# An antibody Fv against a bacterial GIY-YIG nuclease family protein

Target, a bacterial GIY-YIG nuclease family protein: MPRKYSFYVYILANSTYTVFYTGVTNDLDKRIWQHKRKESKFTSKYNCDILLYYEHFTYIQNAIAREKQLKKWKREWKIQLIKTMNPEMIDLAKDWYKDAL

Starting Fv: VH: QVQLVESGGGVVRPGRSLRLSCAASGFSIKDYPMNWVRQAPGKGLEWVAYIMDLSGGTYYRDSVKGRFTISRDDSKNTLYLQMNSLRTEDTAVYYCARTISGADIPGGLKAGMDVWGLGTTVTVSS VL: DIVMTQSPLSLSVTPGEPASISCRSSQSLEGGGLLNLLDWYLQKPGHSPQLLIYLGSNRFSGVPDRFSGSGSGTEYTLKISRVEAEDVGVYYCMQSYQPRRTFGQGTKLEIK

Co-folded model of the target and the binder:
């Protein structure tokens, strides 16, 4: 079985796609579940639980640097980036938690 | 180290099916978008299909849409291409390729294909 | 689909001399943050393709510094400052702007 450190930088949106949230985690599946259960102060306040985009990293320093970079980007730039992975801007995690939601 | 090995190629008549496999080692296939790329004899590279990491969303070139299905089995660390209703124009060497997902790229962007297999040959002829 | 057009399709170069390959896209490949979502590949005779340049201008690990990529919008260039015998093969550009990737036709580089 391949083993490496895994880190993810990700972008969430609320249901109207008016608020974006950028985060970093070592366990994307668990972290998105926490957001969908509203266990984060920011994302629960603004209902950001739609997974629009993510990037995989094996080095934490690179993931942290990327998160900081994306947080400073204009909204238009984030949308263009999201569309390179997710052209229809759908919830990429919509089927991850069928039995638990 | 990091390696991709294709198998399942062969010689078949038009209208038949084949399933290609691509075994990955040295990394978890679910963490990287994966591609099938083909090359007809004496021709250039032609992208065929793409499967997203984690979510598993799929994309196809128009000429294979509806006939080919890309999939993966994360527990076997293996990518597949199911090819139905094969045509003579599908004759090619088929490569699987990993999309680089930021480990070696400043800023962690997805980019091109950094790891390629050696290819498996599919010949469709009457 | 985004159409990628390479020129020239064939190149014959004296060792030690520079080479330049152009790639034009049917739409801009500039992404968020002014990224250039285009890659360059080399396929040496009898081998699988290998990545040379990603995101327009970044050399992939292990690629010699005689290779450079540049361009923006719809026009991109791969340059080899001093061609060596090991550089023989077919060069492809590929857009990574959309999940549905597309390659250029390829440029065959030969030594005179």
């Amino acid at each position: 079985m391949p083993r490496k450190y895994s880190f993810y930088v990700y972008i969430l949106a609320n249901s109207t796609y008016t608020v974006f949230y950028t985060g970093v985690t070592n366990d994307l599946d668990k972290r998105i579940w926490q957001h969908k259960r509203k266990e984060s102060k920011f994302t629960s306040k603004y209902n950001c639980d739609i997974l629009l985009y993510y990037e995989h990293f094996t080095y934490i320093q690179n993931a942290i640097a990327r998160e900081k970079q994306l947080k400073k980007w204009k909204r238009e730039w984030k949308i263009q980036l999201i569309k390179t992975m997710n052209p229809e801007m759908i919830d990429l995690a919509k089927d991850w938690y069928k039995d638990a939601l | 180290q990091v390696q991709l090995v294709e198998s399942g190629g062969g010689v078949v008549r038009p209208g038949r099916s084949l399933r290609l496999s691509c075994a990955a080692s040295g990394f978890s296939i679910k963490d990287y978008p994966m591609n099938w790329v083909r090359q007809a004899p004496g021709k250039g590279l032609e992208w065929v299909a793409y499967i997203m990491d984690l979510s598993g969303g799929t994309y196809y070139r128009d000429s294979v849409k509806g006939r080919f299905t890309i999939s993966r089995d994360d527990s076997k660390n293996t990518l597949y291409l199911q090819m139905n209703s094969l045509r003579t124009e599908d004759t090619a060497v088929y490569y699987c390729a990993r999309t680089i997902s930021g480990a070696d790229i400043p800023g962690g962007l997805k980019a091109g294909m950094d790891v390629w297999g050696l290819g498996t040959t599919v010949t469709v002829s009457s | 689909d985004i159409v990628m057009t390479q020129s020239p399709l064939s190149l014959s170069v004296t060792p030690g001399e520079p080479a330049s390959i152009s790639c034009r896209s049917s739409q801009s490949l500039e992404g968020g943050g002014l990224l250039n979502l285009l890659d360059w590949y080399l396929q040496k005779p009898g081998h699988s393709p290998q990545l040379l340049i990603y995101l327009g201008s970044n050399r992939f690990s292990g690629v010699p510094d005689r290779f450079s990529g540049s361009g923006s919008g719809t026009e991109y260039t791969l340059k080899i400052s001093r061609v060596e015998a090991e550089d023989v093969g077919v060069y492809y550009c590929m857009q990574s702007y959309q999940p549905r990737r597309t390659f250029g036709q390829g440029t065959k580089l030969e030594i005179k």

The site spanned the target strands carrying Tyr8 and Tyr53 to Phe57, the helices carrying Arg66 and Trp77 to Met85, and nearby loops. The heavy chain covered the strands and reached the helices, while the light chain lay along target Gln80, Thr84 and Pro87. Residues are numbered sequentially along each chain, not by an antibody scheme. All structures were computer models, and every effect on binding was predicted from them rather than measured.

## The heavy-chain loops at target Tyr54 and Arg66

Step 1 put methionine in place of heavy-chain Leu54 and valine in place of heavy-chain Lys110. The leucine, in CDR-H2, had nestled among target Tyr8, Leu28, Tyr54 and Trp96, and the lysine, in CDR-H3, had rested on target Met85. Once both were introduced, the Fv became a much weaker predicted binder. No reliable bound structure emerged, so neither mutation could be singled out.

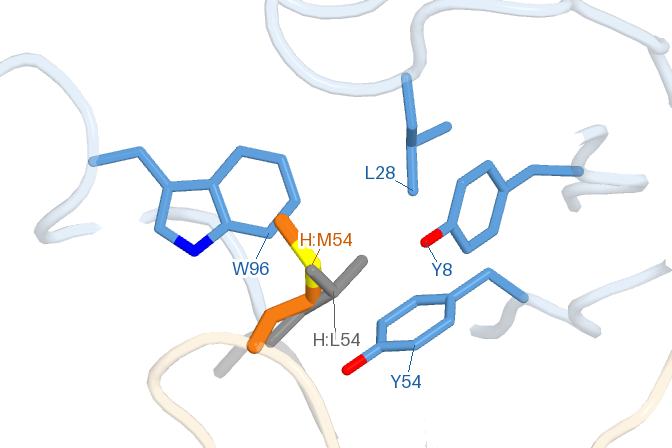
Methionine (new, orange) in place of heavy-chain Leu54 (old, gray), overlaid on the earlier pose beside target Tyr8, Leu28, Tyr54 and Trp96 (blue). These views use one predicted model apiece and draw its polar contacts as dashes; some don't hold up in repeat predictions, and the text doesn't count them.

Step 2 put arginine in place of both heavy-chain Leu54, in its hydrophobic pocket, and light-chain Leu37, which had leaned on target Thr84. If the Fv took on this pair, its engagement was expected to be severely impaired. The variant could not be placed with confidence, but burying a charge where leucine had been was plausibly costly.

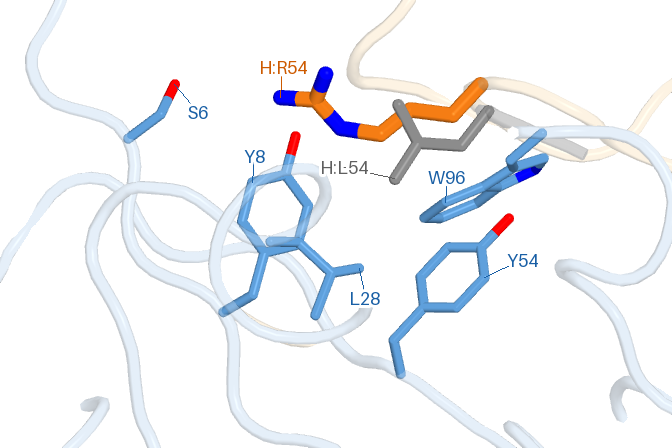
Arginine in place of heavy-chain Leu54, overlaid on the earlier pose near target Tyr8, Leu28, Tyr54 and Trp96.

Step 3 tried valine in place of heavy-chain Leu109, which had lain against target Arg66 and Leu81. With this mutation, predicted affinity stayed about where it was, and the start remained the current lead. Valine only grazed those residues, while heavy-chain Ala103 gained a backbone hydrogen bond with target His56, perhaps offsetting the looser fit.

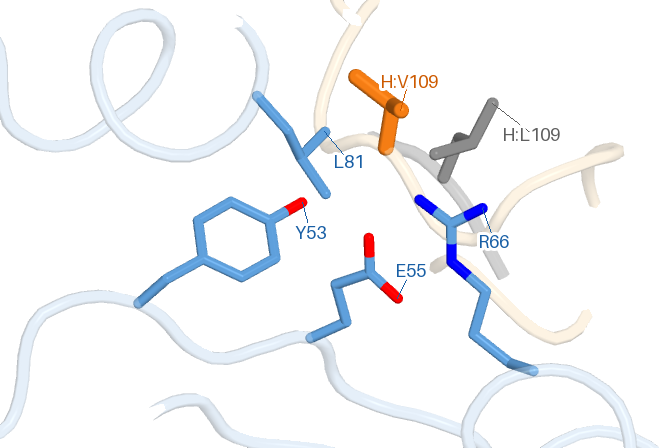
Valine in place of heavy-chain Leu109, with target Tyr53, Glu55, Arg66 and Leu81.

Step 4 combined glycine in place of the pocket residue, heavy-chain Leu54, with tyrosine in place of heavy-chain Gly107, whose backbone had hydrogen-bonded to target Arg66. The computed effect was to reduce binding greatly. The bound arrangement was uncertain; glycine would presumably have emptied the pocket, though its effect was not isolated.

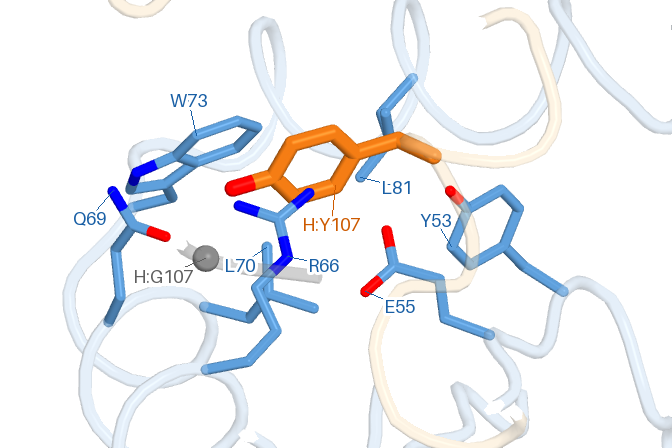
Tyrosine in place of heavy-chain Gly107, overlaid on the earlier pose near target Arg66, Gln69 and Trp73.

Step 5 put histidine in place of heavy-chain Asp53, which had held target Tyr54 through packing and hydrogen bonds. Of the two designs, the better predicted binder was the current lead, still the starting Fv. No dependable model of the complex resulted, but the bulkier ring may have been unable to copy aspartate's bonding geometry.

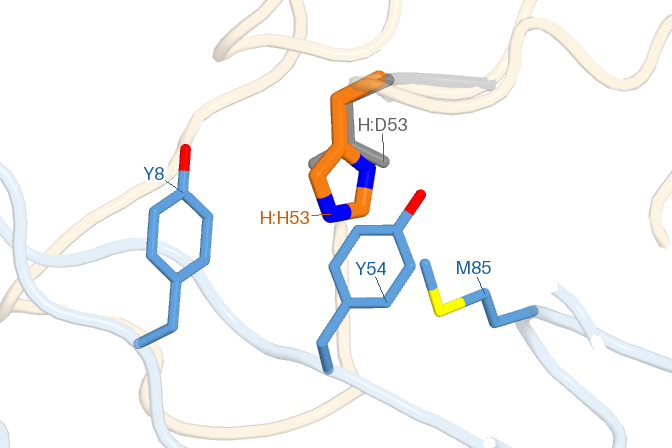
Histidine in place of heavy-chain Asp53, overlaid on the earlier pose near target Tyr8, Tyr54 and Met85.

## The target's helices and amino terminus

Step 6 placed isoleucine in place of light-chain Gly31, a CDR-L1 residue that had only brushed target Gln80. This was predicted to leave the Fv binding more tightly, and the variant became the current lead. Isoleucine settled against target Trp73, Gln80 and Leu81, probably covering nonpolar surface that glycine had left open. Heavy-chain Tyr59 and Gly102 also gained hydrogen bonds, while heavy-chain Asp53 lost its side-chain bond.

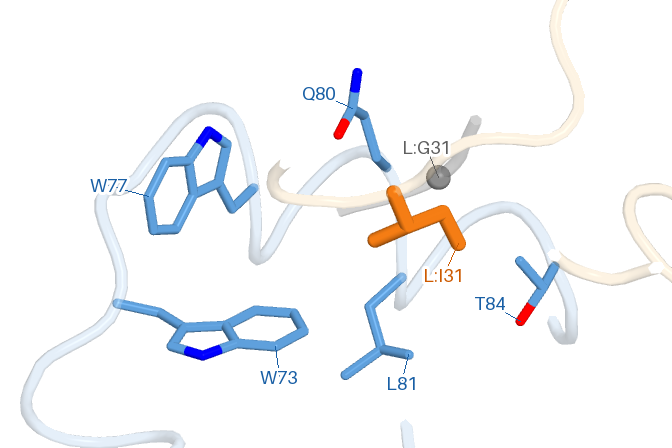
Isoleucine in place of light-chain Gly31, with target Trp73, Trp77, Gln80 and Leu81.

Step 7 tried tyrosine in place of heavy-chain Gly26, in CDR-H1, which had skimmed target Met1. Once it was introduced, the Fv became neither a tighter nor a weaker predicted binder, and glycine stayed. The ring found no lasting partner, suggesting that this position lay too far out to matter.

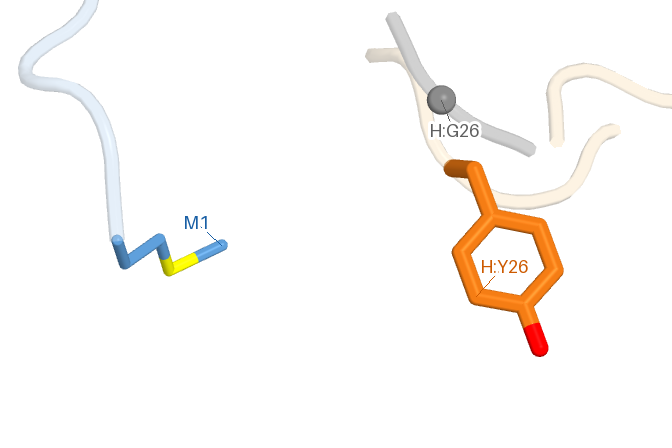
Tyrosine in place of heavy-chain Gly26, with target Met1.

Step 8 paired tyrosine in place of heavy-chain Gly107 with valine in place of heavy-chain Leu109. The glycine had bonded to target Arg66, and the leucine had touched target Leu81. If the Fv took on both, its engagement was expected to be enhanced, and the pair was carried forward.

Tyrosine only grazed target His56 and Phe57, and valine's contacts were equally faint, so local packing did not explain the gain. Farther off, heavy-chain Asp53 and Leu54 rearranged their hydrogen bonds to target Tyr54. Neither mutation earned sole credit, but the result pointed suspicion in step 4 toward the loss of leucine.

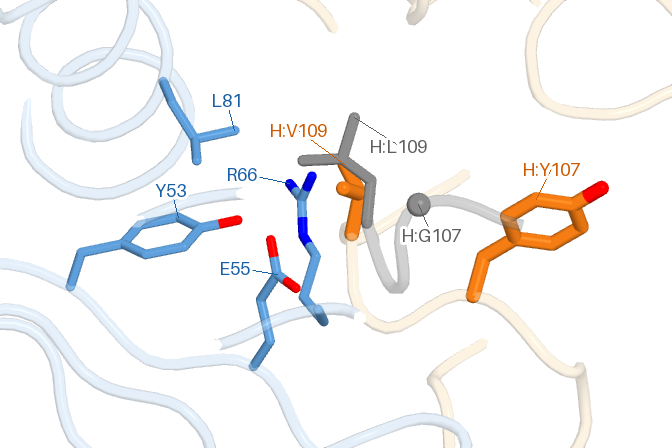
Valine in place of heavy-chain Leu109 and tyrosine in place of heavy-chain Gly107, with target Tyr53, Glu55, Arg66 and Leu81.

Step 9 put alanine in place of light-chain Gly32, which had scarcely reached target Trp77. With alanine, predicted affinity rose, and this variant became the current lead. The methyl group met target Trp73 and Trp77, likely filling a small gap beside the rings. CDR-H3 also gained contacts with target Glu55, His56 and Arg66.

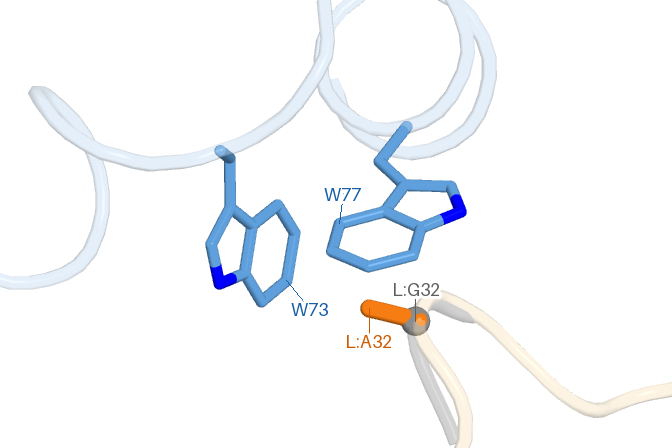
Alanine in place of light-chain Gly32, with target Trp73 and Trp77.

Step 10 tested phenylalanine in place of light-chain Leu37, the neighbor of target Thr84. It did essentially nothing to computed binding and was not kept. The ring rested on the same threonine, which apparently accepted either hydrophobic side chain.

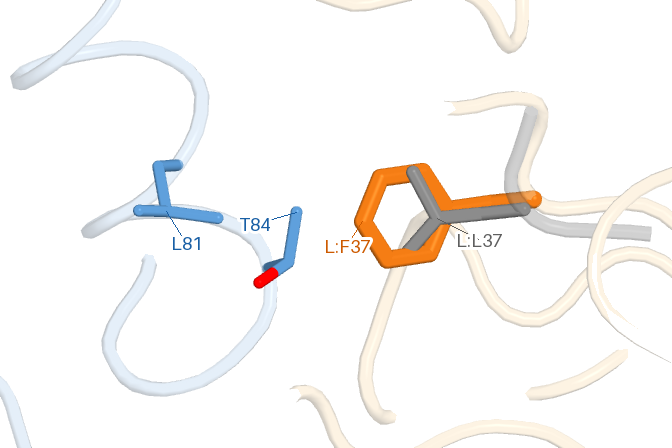
Phenylalanine in place of light-chain Leu37, with target Leu81 and Thr84.

Step 11 put valine in place of heavy-chain Tyr59, which had bonded to the backbone of target Met85 and lain on target Pro87. Of the variant and the current lead, neither was the better predicted binder, so tyrosine stayed. Valine made no persistent contact, but a new backbone hydrogen bond from heavy-chain Asp104 to target Asn62 may have compensated.

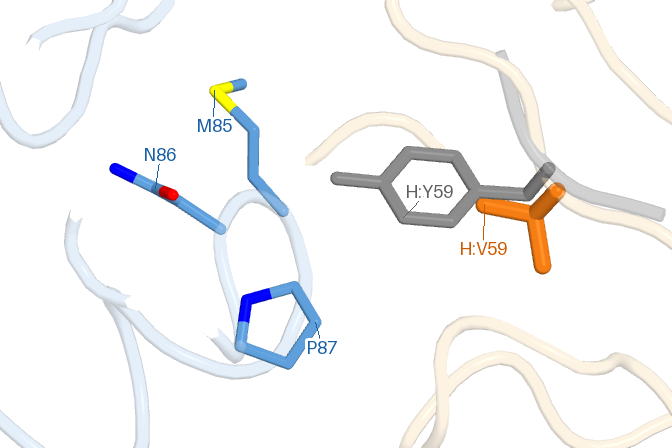
Valine in place of heavy-chain Tyr59, with target Met85, Asn86 and Pro87.

## CDR-H3 and the light-chain loops

Step 12 combined asparagine in place of heavy-chain Gly102 with histidine in place of light-chain Glu30. The glycine had paired backbone to backbone with target His56, and the glutamate had brushed target Gln80. These mutations were predicted to leave the Fv binding far less tightly and were dropped. Neither new residue held a contact, and heavy-chain Gly108 lost its bond to target Glu55. CDR-H3 may have needed glycine's flexibility, although the histidine could also have been responsible.

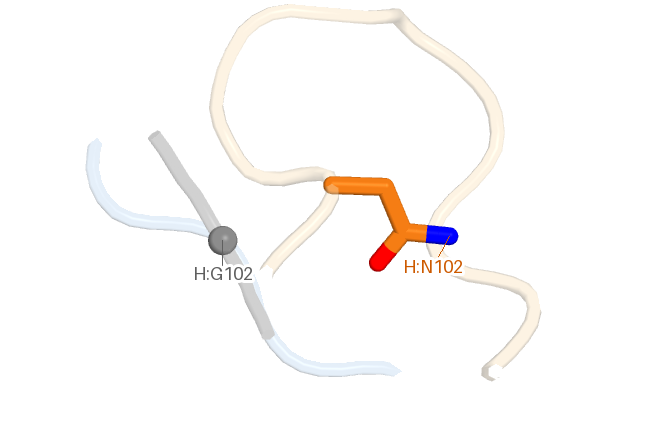
Asparagine in place of heavy-chain Gly102, with the old binder overlaid on the new pose and no target residue near enough to draw.

Step 13 put leucine in place of heavy-chain Gly26, near target Met1, and tryptophan in place of light-chain Ala32, which had fitted against target Trp73 and Trp77. Once both were introduced, the Fv became a far weaker predicted binder, and the current lead stood.

Leucine merely skimmed target Pro2. Tryptophan kept alanine's partners, reached target Leu81 and bonded to the backbone of target Trp77, but CDR-H3 lost contacts with target His56 and Arg66. Since heavy-chain position 26 had tolerated tyrosine, the likelier cause was the large indole shifting the Fv.

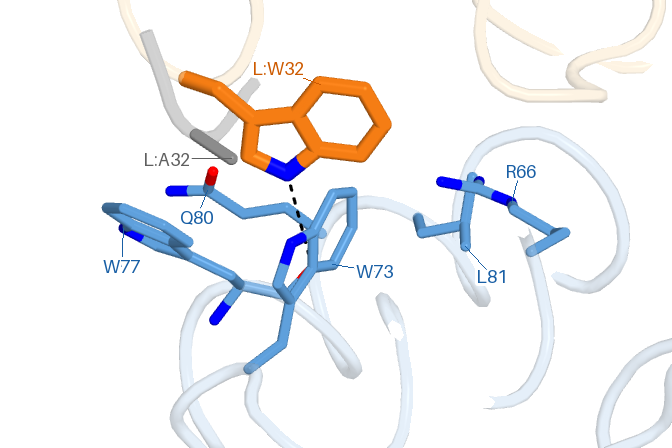
Tryptophan in place of light-chain Ala32, with target Arg66, Trp73, Trp77 and Leu81.

Step 14 brought tryptophan in place of heavy-chain Lys110, which had lain across target Tyr54 and Met85, and leucine in place of light-chain Pro99, the CDR-L3 residue covering target Thr84, Met85 and Pro87. If the Fv took on these mutations, its engagement was expected to be badly impaired, so neither was kept.

Tryptophan added contact with target His56 and a bond to the backbone of target Tyr54, but leucine retained only target Pro87. Heavy-chain Tyr59 and Ser101 lost hydrogen bonds. Either the extra bulk or the loss of proline's rigid ring could have disturbed the fit.

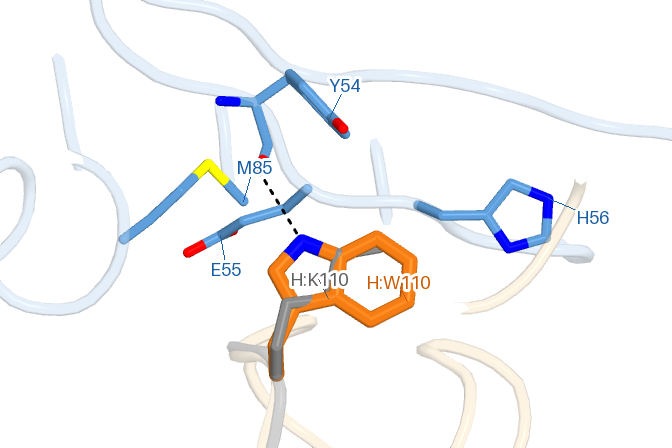
Tryptophan in place of heavy-chain Lys110, with target Tyr54, Glu55, His56 and Met85.

## CDR-H1 and CDR-H2 along the strands and neighboring loop

Step 15 made three heavy-chain mutations: serine in place of Pro33, glutamine in place of Met52 and arginine in place of Gly57. Only the methionine had made steady contact, with target Tyr54, Met85 and Leu92. With all three, predicted affinity rose, and the variant became the current lead.

Glutamine bonded to the backbone of target Met85, arginine formed a salt bridge with target Glu88 and lay along target Ile90, and serine found no steady partner. CDR-H3 gained bonds to target Asn62 while losing the backbone pairing of heavy-chain Gly102 with target His56. Better polar matching was a plausible reason, though no mutation was tested alone.

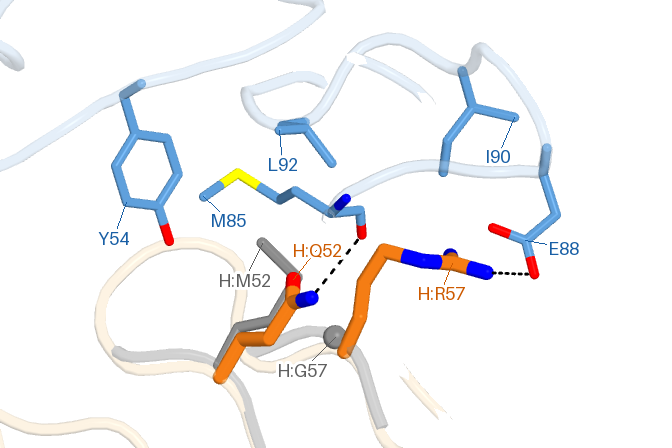
Glutamine in place of heavy-chain Met52 and arginine in place of heavy-chain Gly57, with target Met85, Glu88, Ile90 and Leu92.

Step 16 tried proline in place of heavy-chain Ser55, which had touched target Leu92 and bonded through its backbone to target Tyr54. The computed effect was to reduce binding, and serine stayed. Proline only grazed target Leu92 and Trp96, and the bond was gone, possibly because proline lacks an amide hydrogen and constrains the loop.

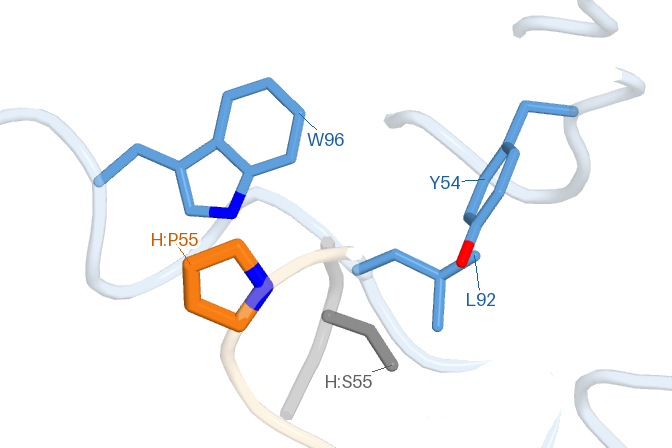
Proline in place of heavy-chain Ser55, with target Tyr54, Leu92 and Trp96.

Step 17 repeated proline in place of heavy-chain Ser55, adding tyrosine in place of heavy-chain Asp31, by then without a steady partner, and tryptophan in place of heavy-chain Asp104, which had touched target Tyr59 and bonded to target Asn62. Of the two designs, the better predicted binder was the current lead. The new tyrosine met target Ser6 and His56, but this apparently did not make up for proline again losing serine's bond and tryptophan holding no contact.

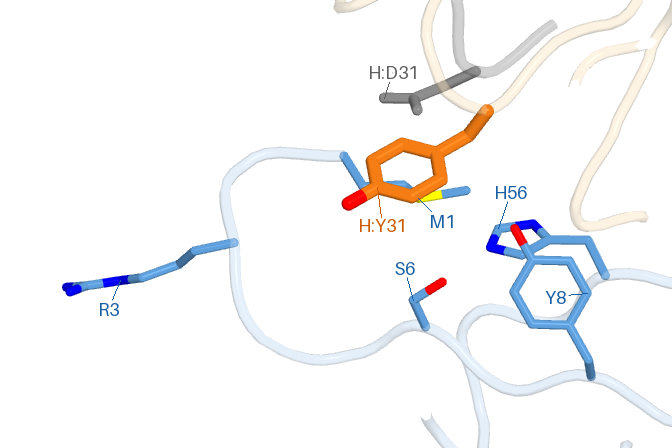
Tyrosine in place of heavy-chain Asp31, with target Ser6, Tyr8 and His56.

## The interface as a whole

The best design came from step 15 and was predicted to bind far better than the start. It carried heavy-chain Ser33, Gln52, Arg57, Tyr107 and Val109, with light-chain Ile31 and Ala32.

Its sequence: VH: QVQLVESGGGVVRPGRSLRLSCAASGFSIKDYSMNWVRQAPGKGLEWVAYIQDLSGRTYYRDSVKGRFTISRDDSKNTLYLQMNSLRTEDTAVYYCARTISGADIPYGVKAGMDVWGLGTTVTVSS VL: DIVMTQSPLSLSVTPGEPASISCRSSQSLEIAGLLNLLDWYLQKPGHSPQLLIYLGSNRFSGVPDRFSGSGSGTEYTLKISRVEAEDVGVYYCMQSYQPRRTFGQGTKLEIK

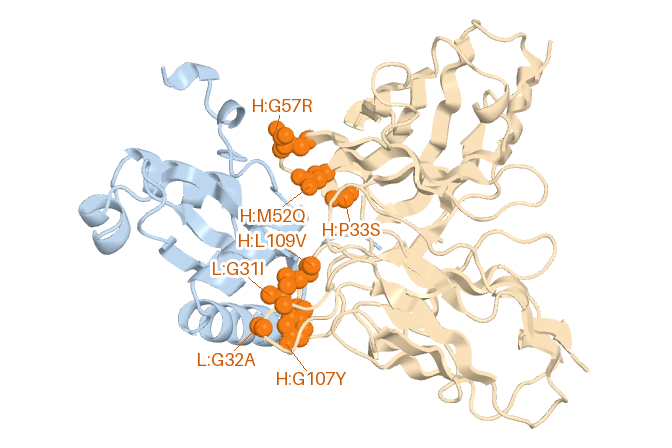
The final complex, with the target pale blue, the binder pale orange and the side chains that differ from the start as orange spheres.

The predictions favored a CDR-H2 anchored around target Tyr54, with heavy-chain Leu54 in the aromatic pocket and heavy-chain Asp53 and Ser55 supplying hydrogen bonds. As part of a group, they favored an amide at heavy-chain position 52 and a positive charge at 57, facing target Glu88. Beside target Trp73 and Trp77, they preferred a branched hydrophobic residue at light-chain position 31 and a methyl group at 32. In CDR-H3, heavy-chain Tyr107 and Val109 were favored together.

On the weaker evidence of combined mutations, the predictions favored keeping heavy-chain Gly102, Asp104 and Lys110 and light-chain Pro99. They disfavored histidine at heavy-chain position 53, proline at 55 and every variant that replaced heavy-chain Leu54. Variants with tryptophan at light-chain position 32 or heavy-chain position 110 also fared poorly, gaining local contacts while losing others across the interface.